The target is a CUB domain of human cubilin.

Target sequence: GNDNIVGTHGKVASPFWPENYPHNSNYQWTVNVNASHVVHGRILEMDIEEIQNCYYDKLRIYDGPSIHARLIGAYCGTQTESFSSTGNSLTFHFYSDSSISGKGFLLEWFAV

Starting antibody Fv, with VH and VL each numbered sequentially: VH: QVQLVQSGAEVKKPGSSVKVSCKASGYTDFLANVHWVRQAPGQGLEWIGWIFTHEKVSEYNEKFKGKATITADESTNTAYMELSSLRSEDTAVYYCARKEEFHENRYWGQGTLVTVSS VL: DIQMTQSPSTLSASVGDRVTITCRSSQSHKLSRLKDRLEWYQQKPGKAPKLLIYKSSNLLSGVPARFSGSGSGTEFTLTISSLQPDDFATYYCFQDLPPNFTFGQGTKVEVK

Predicted structure:
């Protein structure tokens, strides 16, 4: 699914959080804030199946309004990271192909 | 429909290099991985390595580290595999196999025969 | 390293026969959390391999229902319930597991 989120602060989580995320996940969230602001976010919790180079499951974060924007990074395992957009939007893409899953992720974001 | 078209057959001398291309056309999703596999005459299939074409992250069979280089160009939906320091035992058909993240199928190219002889 | 051993190497069969091919992974490397990451391929002379079964037991759309797969961990089976003329080919198992992706040596199914 694709969600467009507007506001000044909030949270984004994997499907079924805090229960395990589903196999074959494909979810996108785009956070949009006022044009005069940027989006700052951080991963509060992550428990995504970790295999070498996040081969199966991952959260991708993009600097902009879609997955065609500049890739900030791809994350799995138990990482906690902070990140910021250069414009007024960030996009998150969660992909899962694993037979074994975890809780997923919980992140928060703020207009700054 | 997705099709993978590989570059044509090559005849090479020992010690030279070859670069095989694999172009995806038709409906394609840019979030994909590409594996490279070879098959020597009369032999089974042997895995060489793979690449995530979006992240540009690759991994190799240990046997091919330092010999194979796998790259990708998202703008043309093309993956490449280069082999260096070719020997006669590198004579094989080389295949690319592409899986897009939202599909279960793995699509295969038609194969590229590389013949290494003096 | 994971090694995949198929049996039998060659199988002579008639149209209508039940055909069973076994693939065993080596005991030197165990990735217990990814027990079902095995694929089955069909290859005919001069052609690229064709995917039949993914994640050990899932039949790819468009593949005839007479094909089935089973197993997990170290033992996997491909079954053709009633062999048809189009099924004479070489079959490979492939373990889709980072960091070492591994093919079995192949099983040729030929006319009796």
């Amino acid at each position: 699914g694709n969600d467009n989120i507007v506001g000044t602060h909030g949270k984004v989580a994997s499907p079924f959080w805090p229960e395990n995320y589903p196999h074959n996940s494909n979810y996108q969230w785009t956070v949009n804030v006022n044009a005069s602001h940027v989006v700052h976010g951080r991963i509060l919790e992550m428990d995504i199946e970790e295999i070498q180079n996040c081969y199966y499951d991952k959260l991708r974060i993009y600097d902009g309004p879609s997955i065609h924007a500049r890739l900030i990074g791809a994350y799995c395992g138990t990482q906690t990271e902070s990140f910021s957009s250069t414009g007024n939007s960030l996009t998150f893409h969660f992909y899962s192909d694993s037979s074994i899953s975890g809780k997923g992720f919980l992140l928060e974001w703020f207009a700054v | 429909q997705v099709q993978l078209v590989q570059s044509g057959a090559e005849v090479k001398k020992p010690g030279s290099s070859v670069k095989v291309s694999c172009k995806a056309s038709g409906y394609t999703d840019f979030l994909a991985n590409v594996h490279w596999v070879r098959q020597a005459p009369g032999q089974g299939l042997e895995w060489i390595g793979w690449i995530f074409t979006h992240e540009k992250v690759s991994e190799y069979n240990e046997k091919f580290k330092g010999k194979a280089t796998i790259t990708a160009d998202e703008s043309t939906n093309t993956a490449y595999m280069e082999l260096s320091s070719l020997r006669s035992e590198d004579t094989a058909v080389y295949y690319c196999a592409r899986k897009e993240e939202f599909h279960e199928n793995r699509y295969w190219g038609q194969g590229t025969l590389v013949t290494v002889s003096s | 390293d994971i090694q995949m051993t198929q049996s039998p190497s060659t199988l002579s069969a008639s149209v209508g026969d039940r055909v069973t091919i076994t693939c065993r992974s080596s005991q030197s490397h165990k990735l217990s959390r990814l027990k079902d990451r095995l694929e089955w391929y069909q290859q005919k002379p001069g052609k690229a391999p064709k995917l039949l079964i993914y994640k050990s037991s899932n039949l790819l759309s468009g593949v005839p229902a007479r094909f089935s797969g089973s197993g997990s961990g170290t033992e996997f089976t491909l079954t053709i319930s009633s062999l048809q003329p189009d099924d004479f080919a070489t079959y490979y198992c492939f373990q889709d597991l980072p960091p070492n992706f591994t093919f079995g040596q192949g099983t040729k199914v030929e006319v009796k």

Every structure here is computed, and every statement about binding comes from a prediction rather than a measurement.

## Trial 1: VH E55D and VL D36M

What happens when VH E55D in CDR-H2 is combined with VL D36M in CDR-L1? Predicted binding is far weaker, and the starting design remains the template, the design on which mutations are made. In it, VH Glu55 forms a salt bridge with target Arg60 and packs against target Leu71, while VL Asp36 hydrogen-bonds to target Ser99. The variant cannot be placed reliably, so its contacts are unknown, and this trial alone cannot apportion the blame.

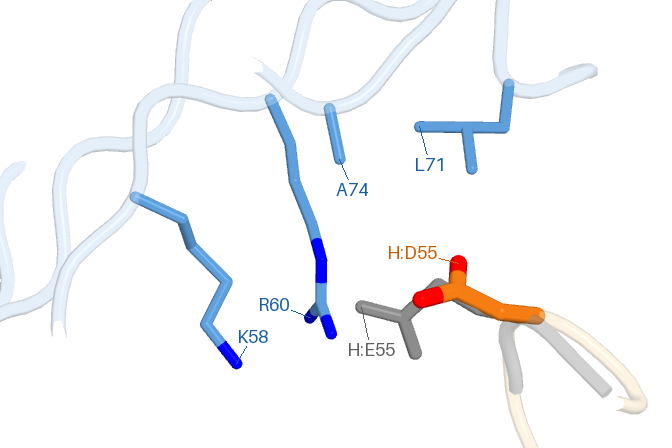
VH E55D near target Lys58, Arg60 and Leu71, with the old side chain gray, the new one orange and target residues blue. Dashes in these pictures mark polar contacts in a single prediction; the text goes by what most predictions agree on, which may be fewer bonds.

## Trial 2: VH F30H and VL R37H

How does the design respond to two histidines, VH F30H in CDR-H1 and VL R37H in CDR-L1? Predicted affinity is essentially unchanged, so the template stays. VH His30 lies against target Ile67 and His68, as phenylalanine does, and adds a hydrogen bond to the Ile67 backbone. VL His37 keeps arginine's packing on target Tyr56 but holds target Asp97 by a hydrogen bond alone, without the salt bridge. Both changes may be harmless, or they may offset each other.

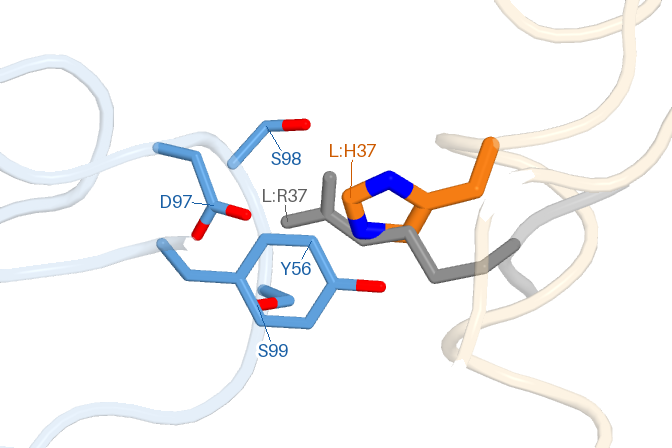
VL R37H beside target Tyr56, Asp97, Ser98 and Ser99.

## Trial 3: VH F102L

What does VH F102L, which removes an aromatic ring from CDR-H3, do? The prediction hardly moves, and the template is kept. VH Phe102 rests on target Asn26, His93 and Tyr95, whereas leucine reaches only Asn26. The ring's contacts with His93 and Tyr95 therefore seem to contribute little.

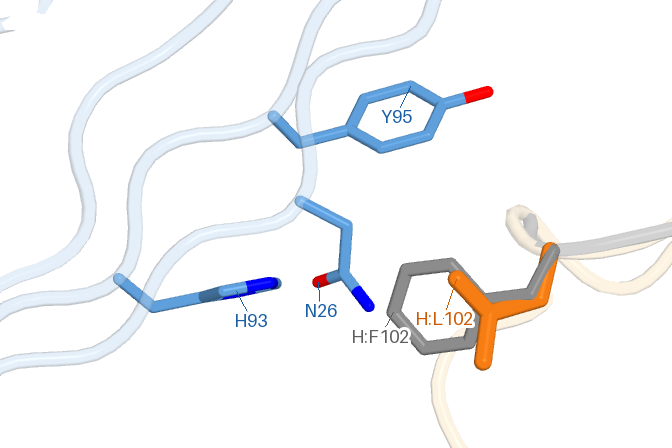
VH F102L with target Asn26, His93 and Tyr95.

## Trial 4: VH E55D

And what of VH E55D by itself? It brings a large predicted loss and is dropped. No trustworthy model of the complex emerges. Aspartate has glutamate's charge but is one methylene shorter, so the likely problem is reach: it may be unable to pair with target Arg60 and pack on target Leu71. This mutation is enough to account for trial 1, leaving the effect of VL D36M unknown.

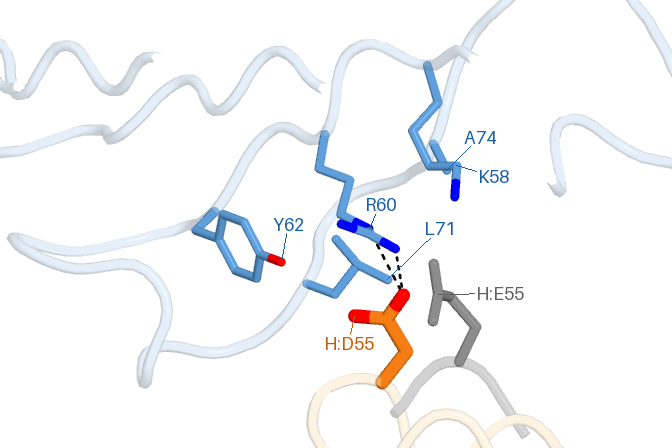
VH E55D among target Lys58, Arg60, Tyr62 and Leu71.

## Trial 5: VH F52W

How does a larger ring fare in CDR-H2, with VH F52W? It comes out far behind in the prediction, and phenylalanine stays. VH Phe52 packs against target Tyr55, a loop residue also contacted by VH His35 and Trp50 and by VL Asp96 and Phe101. The variant's placement is uncertain, but such crowded surroundings plausibly leave no room for an indole.

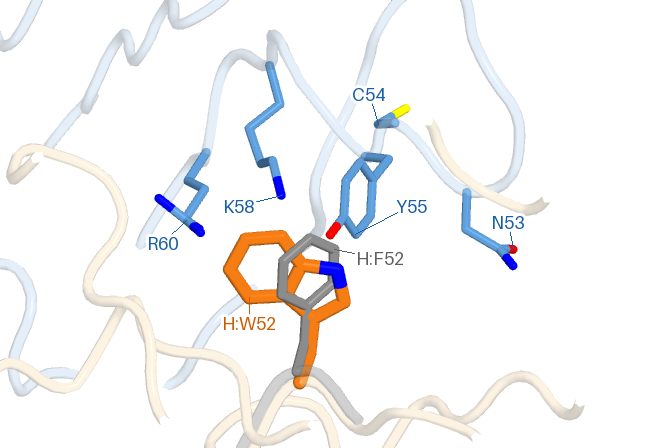
VH F52W overlaid on the template's pose, near target Asn53, Tyr55, Lys58 and Arg60.

## Trial 6: VH F30P

What follows from putting proline into CDR-H1 with VH F30P? Predicted affinity decreases, so the template is unchanged. The packing of VH Phe30 on the target loop at Ile67 and His68 gives way to a complex too uncertain to interpret. Histidine can cover that patch, as trial 2 shows, but proline offers no projecting aromatic ring and also constrains the backbone. Either could explain the loss.

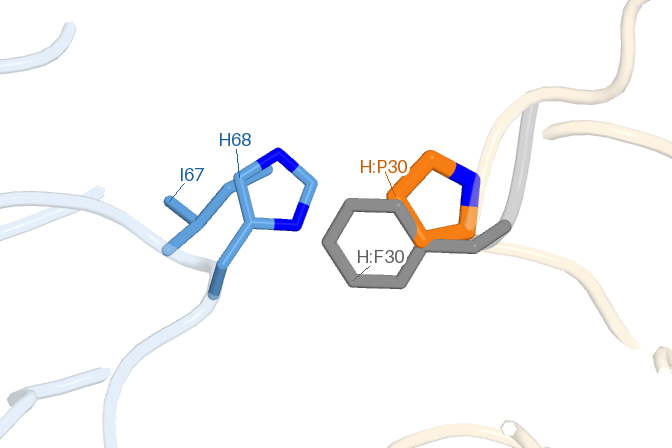
VH F30P next to target Ile67 and His68.

## Trial 7: VL D96H

What is the effect of VL D96H in CDR-L3? Predicted binding is weaker, and the mutation is set aside. VL Asp96 packs on target Tyr55 and hydrogen-bonds to it, with a further backbone hydrogen bond to target Tyr56. With histidine, the model settles on no dependable arrangement. A compact carboxylate is a good partner for a tyrosine hydroxyl, and the bulkier imidazole probably cannot reproduce that geometry.

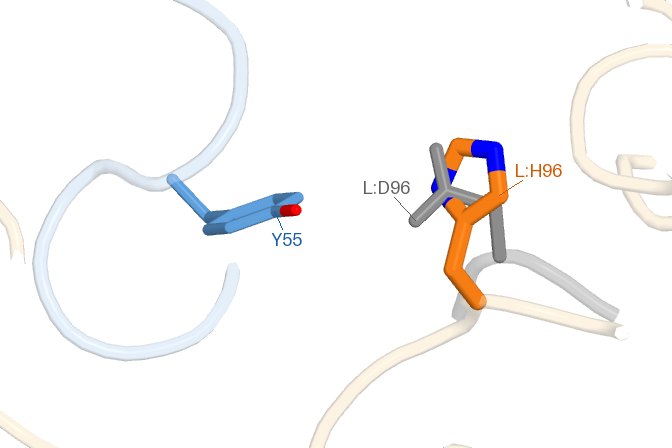
VL D96H beside target Tyr55.

## Trial 8: VH L31F and VH F102H

Where does the design stand with VH L31F in CDR-H1 and VH F102H in CDR-H3? Predicted affinity increases, and this pair enters the template. VH Leu31 packs only on target Arg60, but Phe31 spreads across Arg60, Ile67 and His93. VH His102 gives up phenylalanine's contacts with target Asn26, His93 and Tyr95, and VL Pro98 loses its packing on target Tyr56. A broad ring at VH 31 plausibly suits the flat guanidinium and its neighbors, though neither mutation is tested alone.

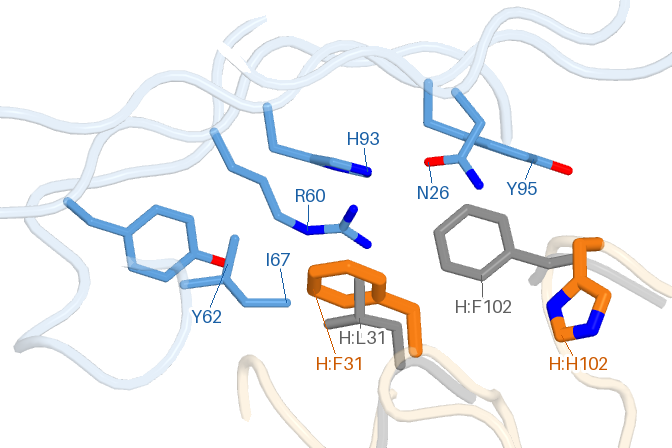
VH L31F and F102H with target Asn26, Arg60, Ile67, His93 and Tyr95.

## Trial 9: VL R33Y and VL P98V

What comes of pairing VL R33Y in CDR-L1 with VL P98V in CDR-L3? Predicted affinity is much lower, and neither is kept. VL Tyr33 still packs on target Ile100 but lacks arginine's salt bridge to target Glu49. VL Val98 keeps proline's contact with target Ile51, leaves Tyr55, and meets Gln52 and Tyr56, forming a backbone hydrogen bond with the latter.

The whole antibody shifts, separating VH Glu55 from target Leu71, VL Leu34 from Ile51, and VL Lys55 from Ser98. The lost charge pair or a less constrained CDR-L3 could be responsible.

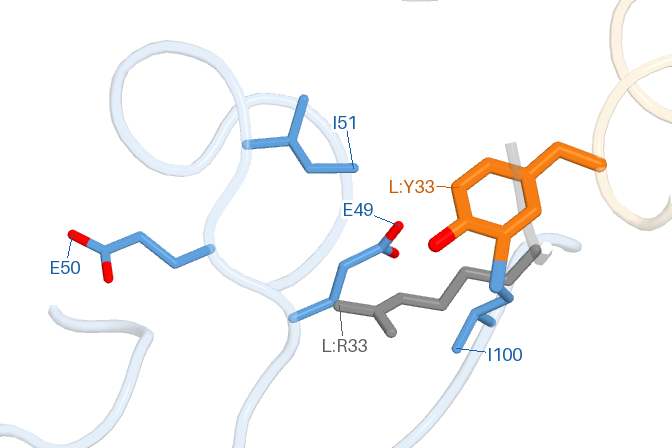
VL R33Y near target Glu49, Ile51 and Ile100.

## Trial 10: VL L97I

Does it matter if a CDR-L3 leucine becomes its isomer, through VL L97I? It does: predicted binding is stronger, and Ile97 joins the template. Either side chain only grazes target Tyr56, so the contacts do not explain the gain. Branching closer to the backbone might steady the loop between VL Asp96 and Pro98, but that is conjecture.

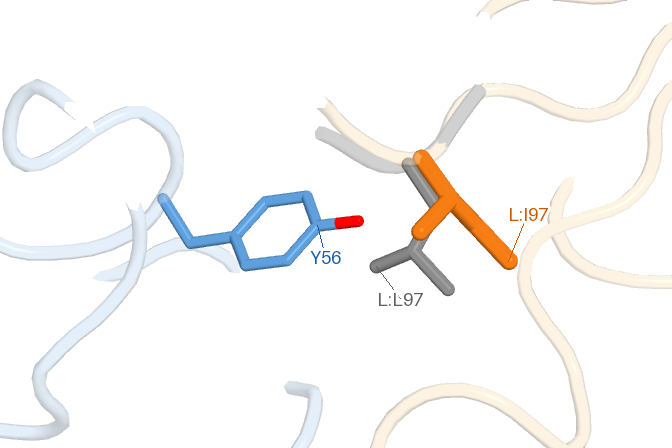
VL L97I beside target Tyr56.

## Trial 11: VL S32R

What does an added positive charge in CDR-L1, VL S32R, bring? The result is a predicted gain, and the mutation is carried forward. VL Ser32 just brushes target Ile100, and Arg32 has no lasting partner on the target. No direct contact accounts for this, although longer-range attraction to acidic target residues such as Glu49 is a possibility.

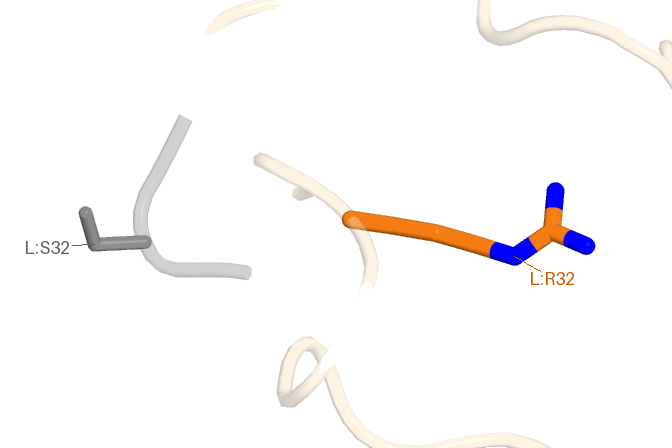
VL S32R, with the earlier binder overlaid on the new pose and no target residue close enough to draw.

## Trial 12: VH F52Y and VH R106S

How do VH F52Y in CDR-H2 and VH R106S in CDR-H3 fare together? Predicted affinity falls sharply, and the template stands. VH Phe52 now packs on target Tyr55 and Lys58. Tyrosine stays on Lys58 and hydrogen-bonds to it and to Arg60, but it leaves Tyr55, and VH Trp50 loses target Asn53. Neither residue at VH 106 has a stable target contact.

New hydrogen bonds evidently guarantee nothing. Together with F52W, this suggests a site sized for phenylalanine, although R106S could be acting indirectly.

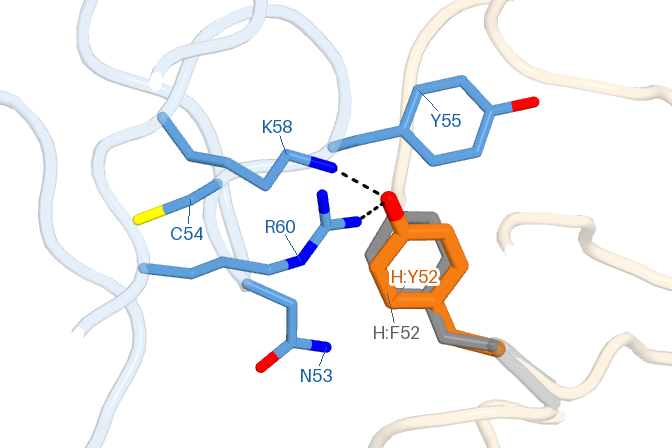
VH F52Y among target Asn53, Tyr55, Lys58 and Arg60.

## Trial 13: VH E55K

What if the charge is reversed in CDR-H2, with VH E55K? Predicted binding is much weaker, and glutamate is retained. The model no longer finds a convincing placement. Lysine would replace the salt bridge to target Arg60 with a like charge, on a strand surface that also carries Lys58. Since aspartate also loses heavily, the position appears to need both negative charge and length.

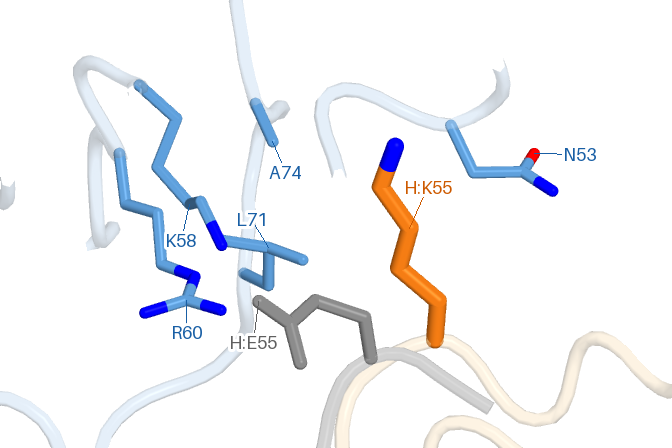
VH E55K near target Lys58, Arg60 and Leu71.

## Trial 14: VL R33P

How does CDR-L1 respond to the proline of VL R33P? Predicted affinity holds about level, and the template keeps arginine. VL Pro33 loses the salt bridge to target Glu49 and only skims target Ile100. However, VL Arg32 takes over the salt bridge and packs on target Tyr56, while VL Leu31 meets target Ile51. The neighboring arginine, absent in trial 9, seems to compensate.

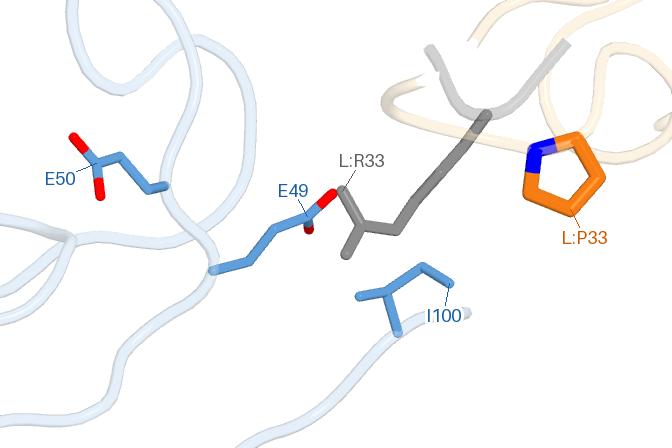
VL R33P with target Glu49, Glu50 and Ile100.

## Trial 15: VH N33R

What does a long, basic side chain do in CDR-H1, with VH N33R? It comes out even in the prediction and is not adopted. VH Asn33 scarcely reaches target Tyr55, whereas arginine packs on it and forms a hydrogen bond. VH Glu104 and VL Lys55 gain hydrogen bonds to target Ser98, the latter to its backbone, but VL Arg33 comes off target Ile100. The cost of confining a flexible, charged side chain may cancel the added contacts.

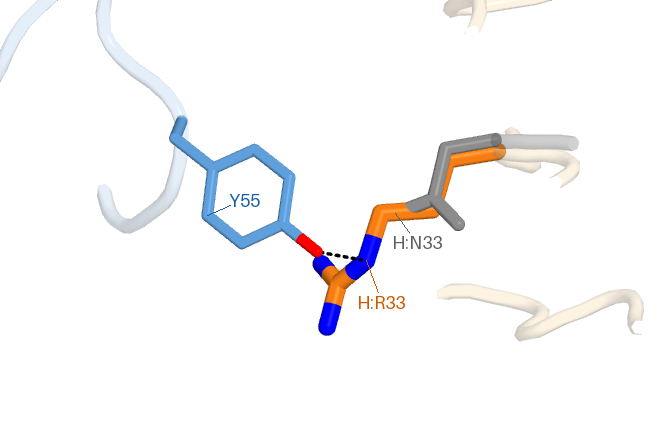
VH N33R beside target Tyr55.

## Trial 16: VH F30Y

What difference does the hydroxyl of VH F30Y make in CDR-H1? Predicted binding is about the same, so phenylalanine remains. VH Tyr30 keeps the packing on target Ile67 and His68 and adds hydrogen bonds to His68 and the Ile67 backbone. These may merely replace bonds to water. Across the variants here, an aromatic ring seems to be what counts.

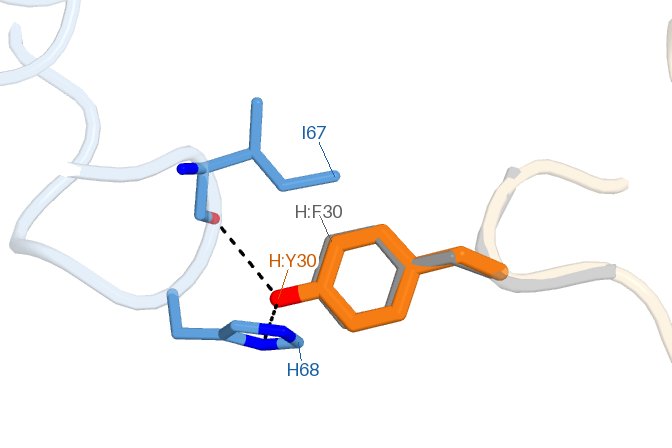
VH F30Y next to target Ile67 and His68.

## Trial 17: VL I97Y and VL P98L

What happens when adjacent CDR-L3 residues change, with VL I97Y and VL P98L? The predicted loss is large, and the template is left as it is. VL Ile97 lightly touches target Tyr56, while Tyr97 packs on target Ile51. VL Leu98 keeps none of proline's packing on target Ile51, Tyr55 and Tyr56. VL Asp96 also trades its hydrogen bond to Tyr55 for one to Tyr56. The loop's fit around Tyr55 is probably disturbed, though neither mutation can be singled out.

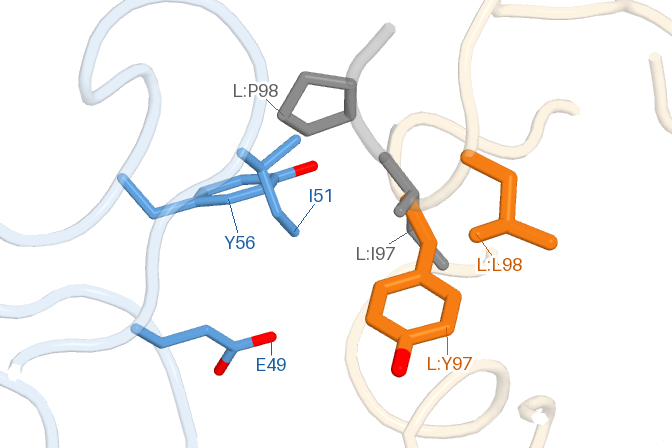
VL I97Y and P98L near target Glu49, Ile51 and Tyr56, with the earlier binder overlaid on the new pose.

## What this target wants

The best design is the template from trial 11, carrying VH L31F, VH F102H, VL L97I and VL S32R. Its predicted binding is far stronger than the starting design's, and its interface is modelled with confidence.

Final sequence: VH: QVQLVQSGAEVKKPGSSVKVSCKASGYTDFFANVHWVRQAPGQGLEWIGWIFTHEKVSEYNEKFKGKATITADESTNTAYMELSSLRSEDTAVYYCARKEEHHENRYWGQGTLVTVSS VL: DIQMTQSPSTLSASVGDRVTITCRSSQSHKLRRLKDRLEWYQQKPGKAPKLLIYKSSNLLSGVPARFSGSGSGTEFTLTISSLQPDDFATYYCFQDIPPNFTFGQGTKVEVK

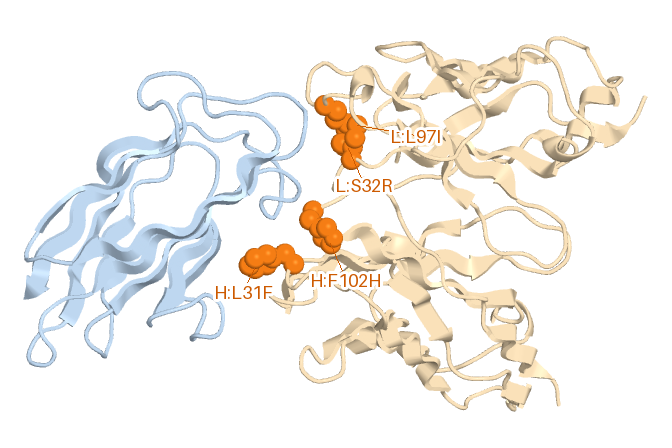
The final complex, with the target pale blue, the binder pale orange and side chains that differ from the start as orange spheres.

The predictions favor a close fit around target Tyr55, with packing from VH Trp50, VH Phe52, VL Pro98 and VL Phe101, and hydrogen bonds from VH His35 and VL Asp96. They disfavor tryptophan at VH 52 and histidine at VL 96. Tyrosine at VH 52 and replacements of VL Pro98 also accompany large predicted losses, but only alongside other mutations.

On the target's strands, the predictions favor acids facing Lys58 and Arg60: VH Glu101 pairs with both, and VH Glu55 with Arg60, where shortening or reversing the charged side chain is costly. Nearby, they favor aromatic rings at VH 30 and probably VH 31, covering target Ile67, His68 and His93, and disfavor proline at VH 30. VH 102 appears not to need its phenylalanine.

In CDR-L1, arginines pair with target Glu49 and Asp97, with some latitude: either VL 32 or VL 33 can serve Glu49, and histidine may do at VL 37. The predictions also favor VL Ile97 and Arg32, for reasons the contacts do not reveal. Extra hydrogen bonds bring no predicted gain by themselves, and are best avoided when they cost the packing on Tyr55.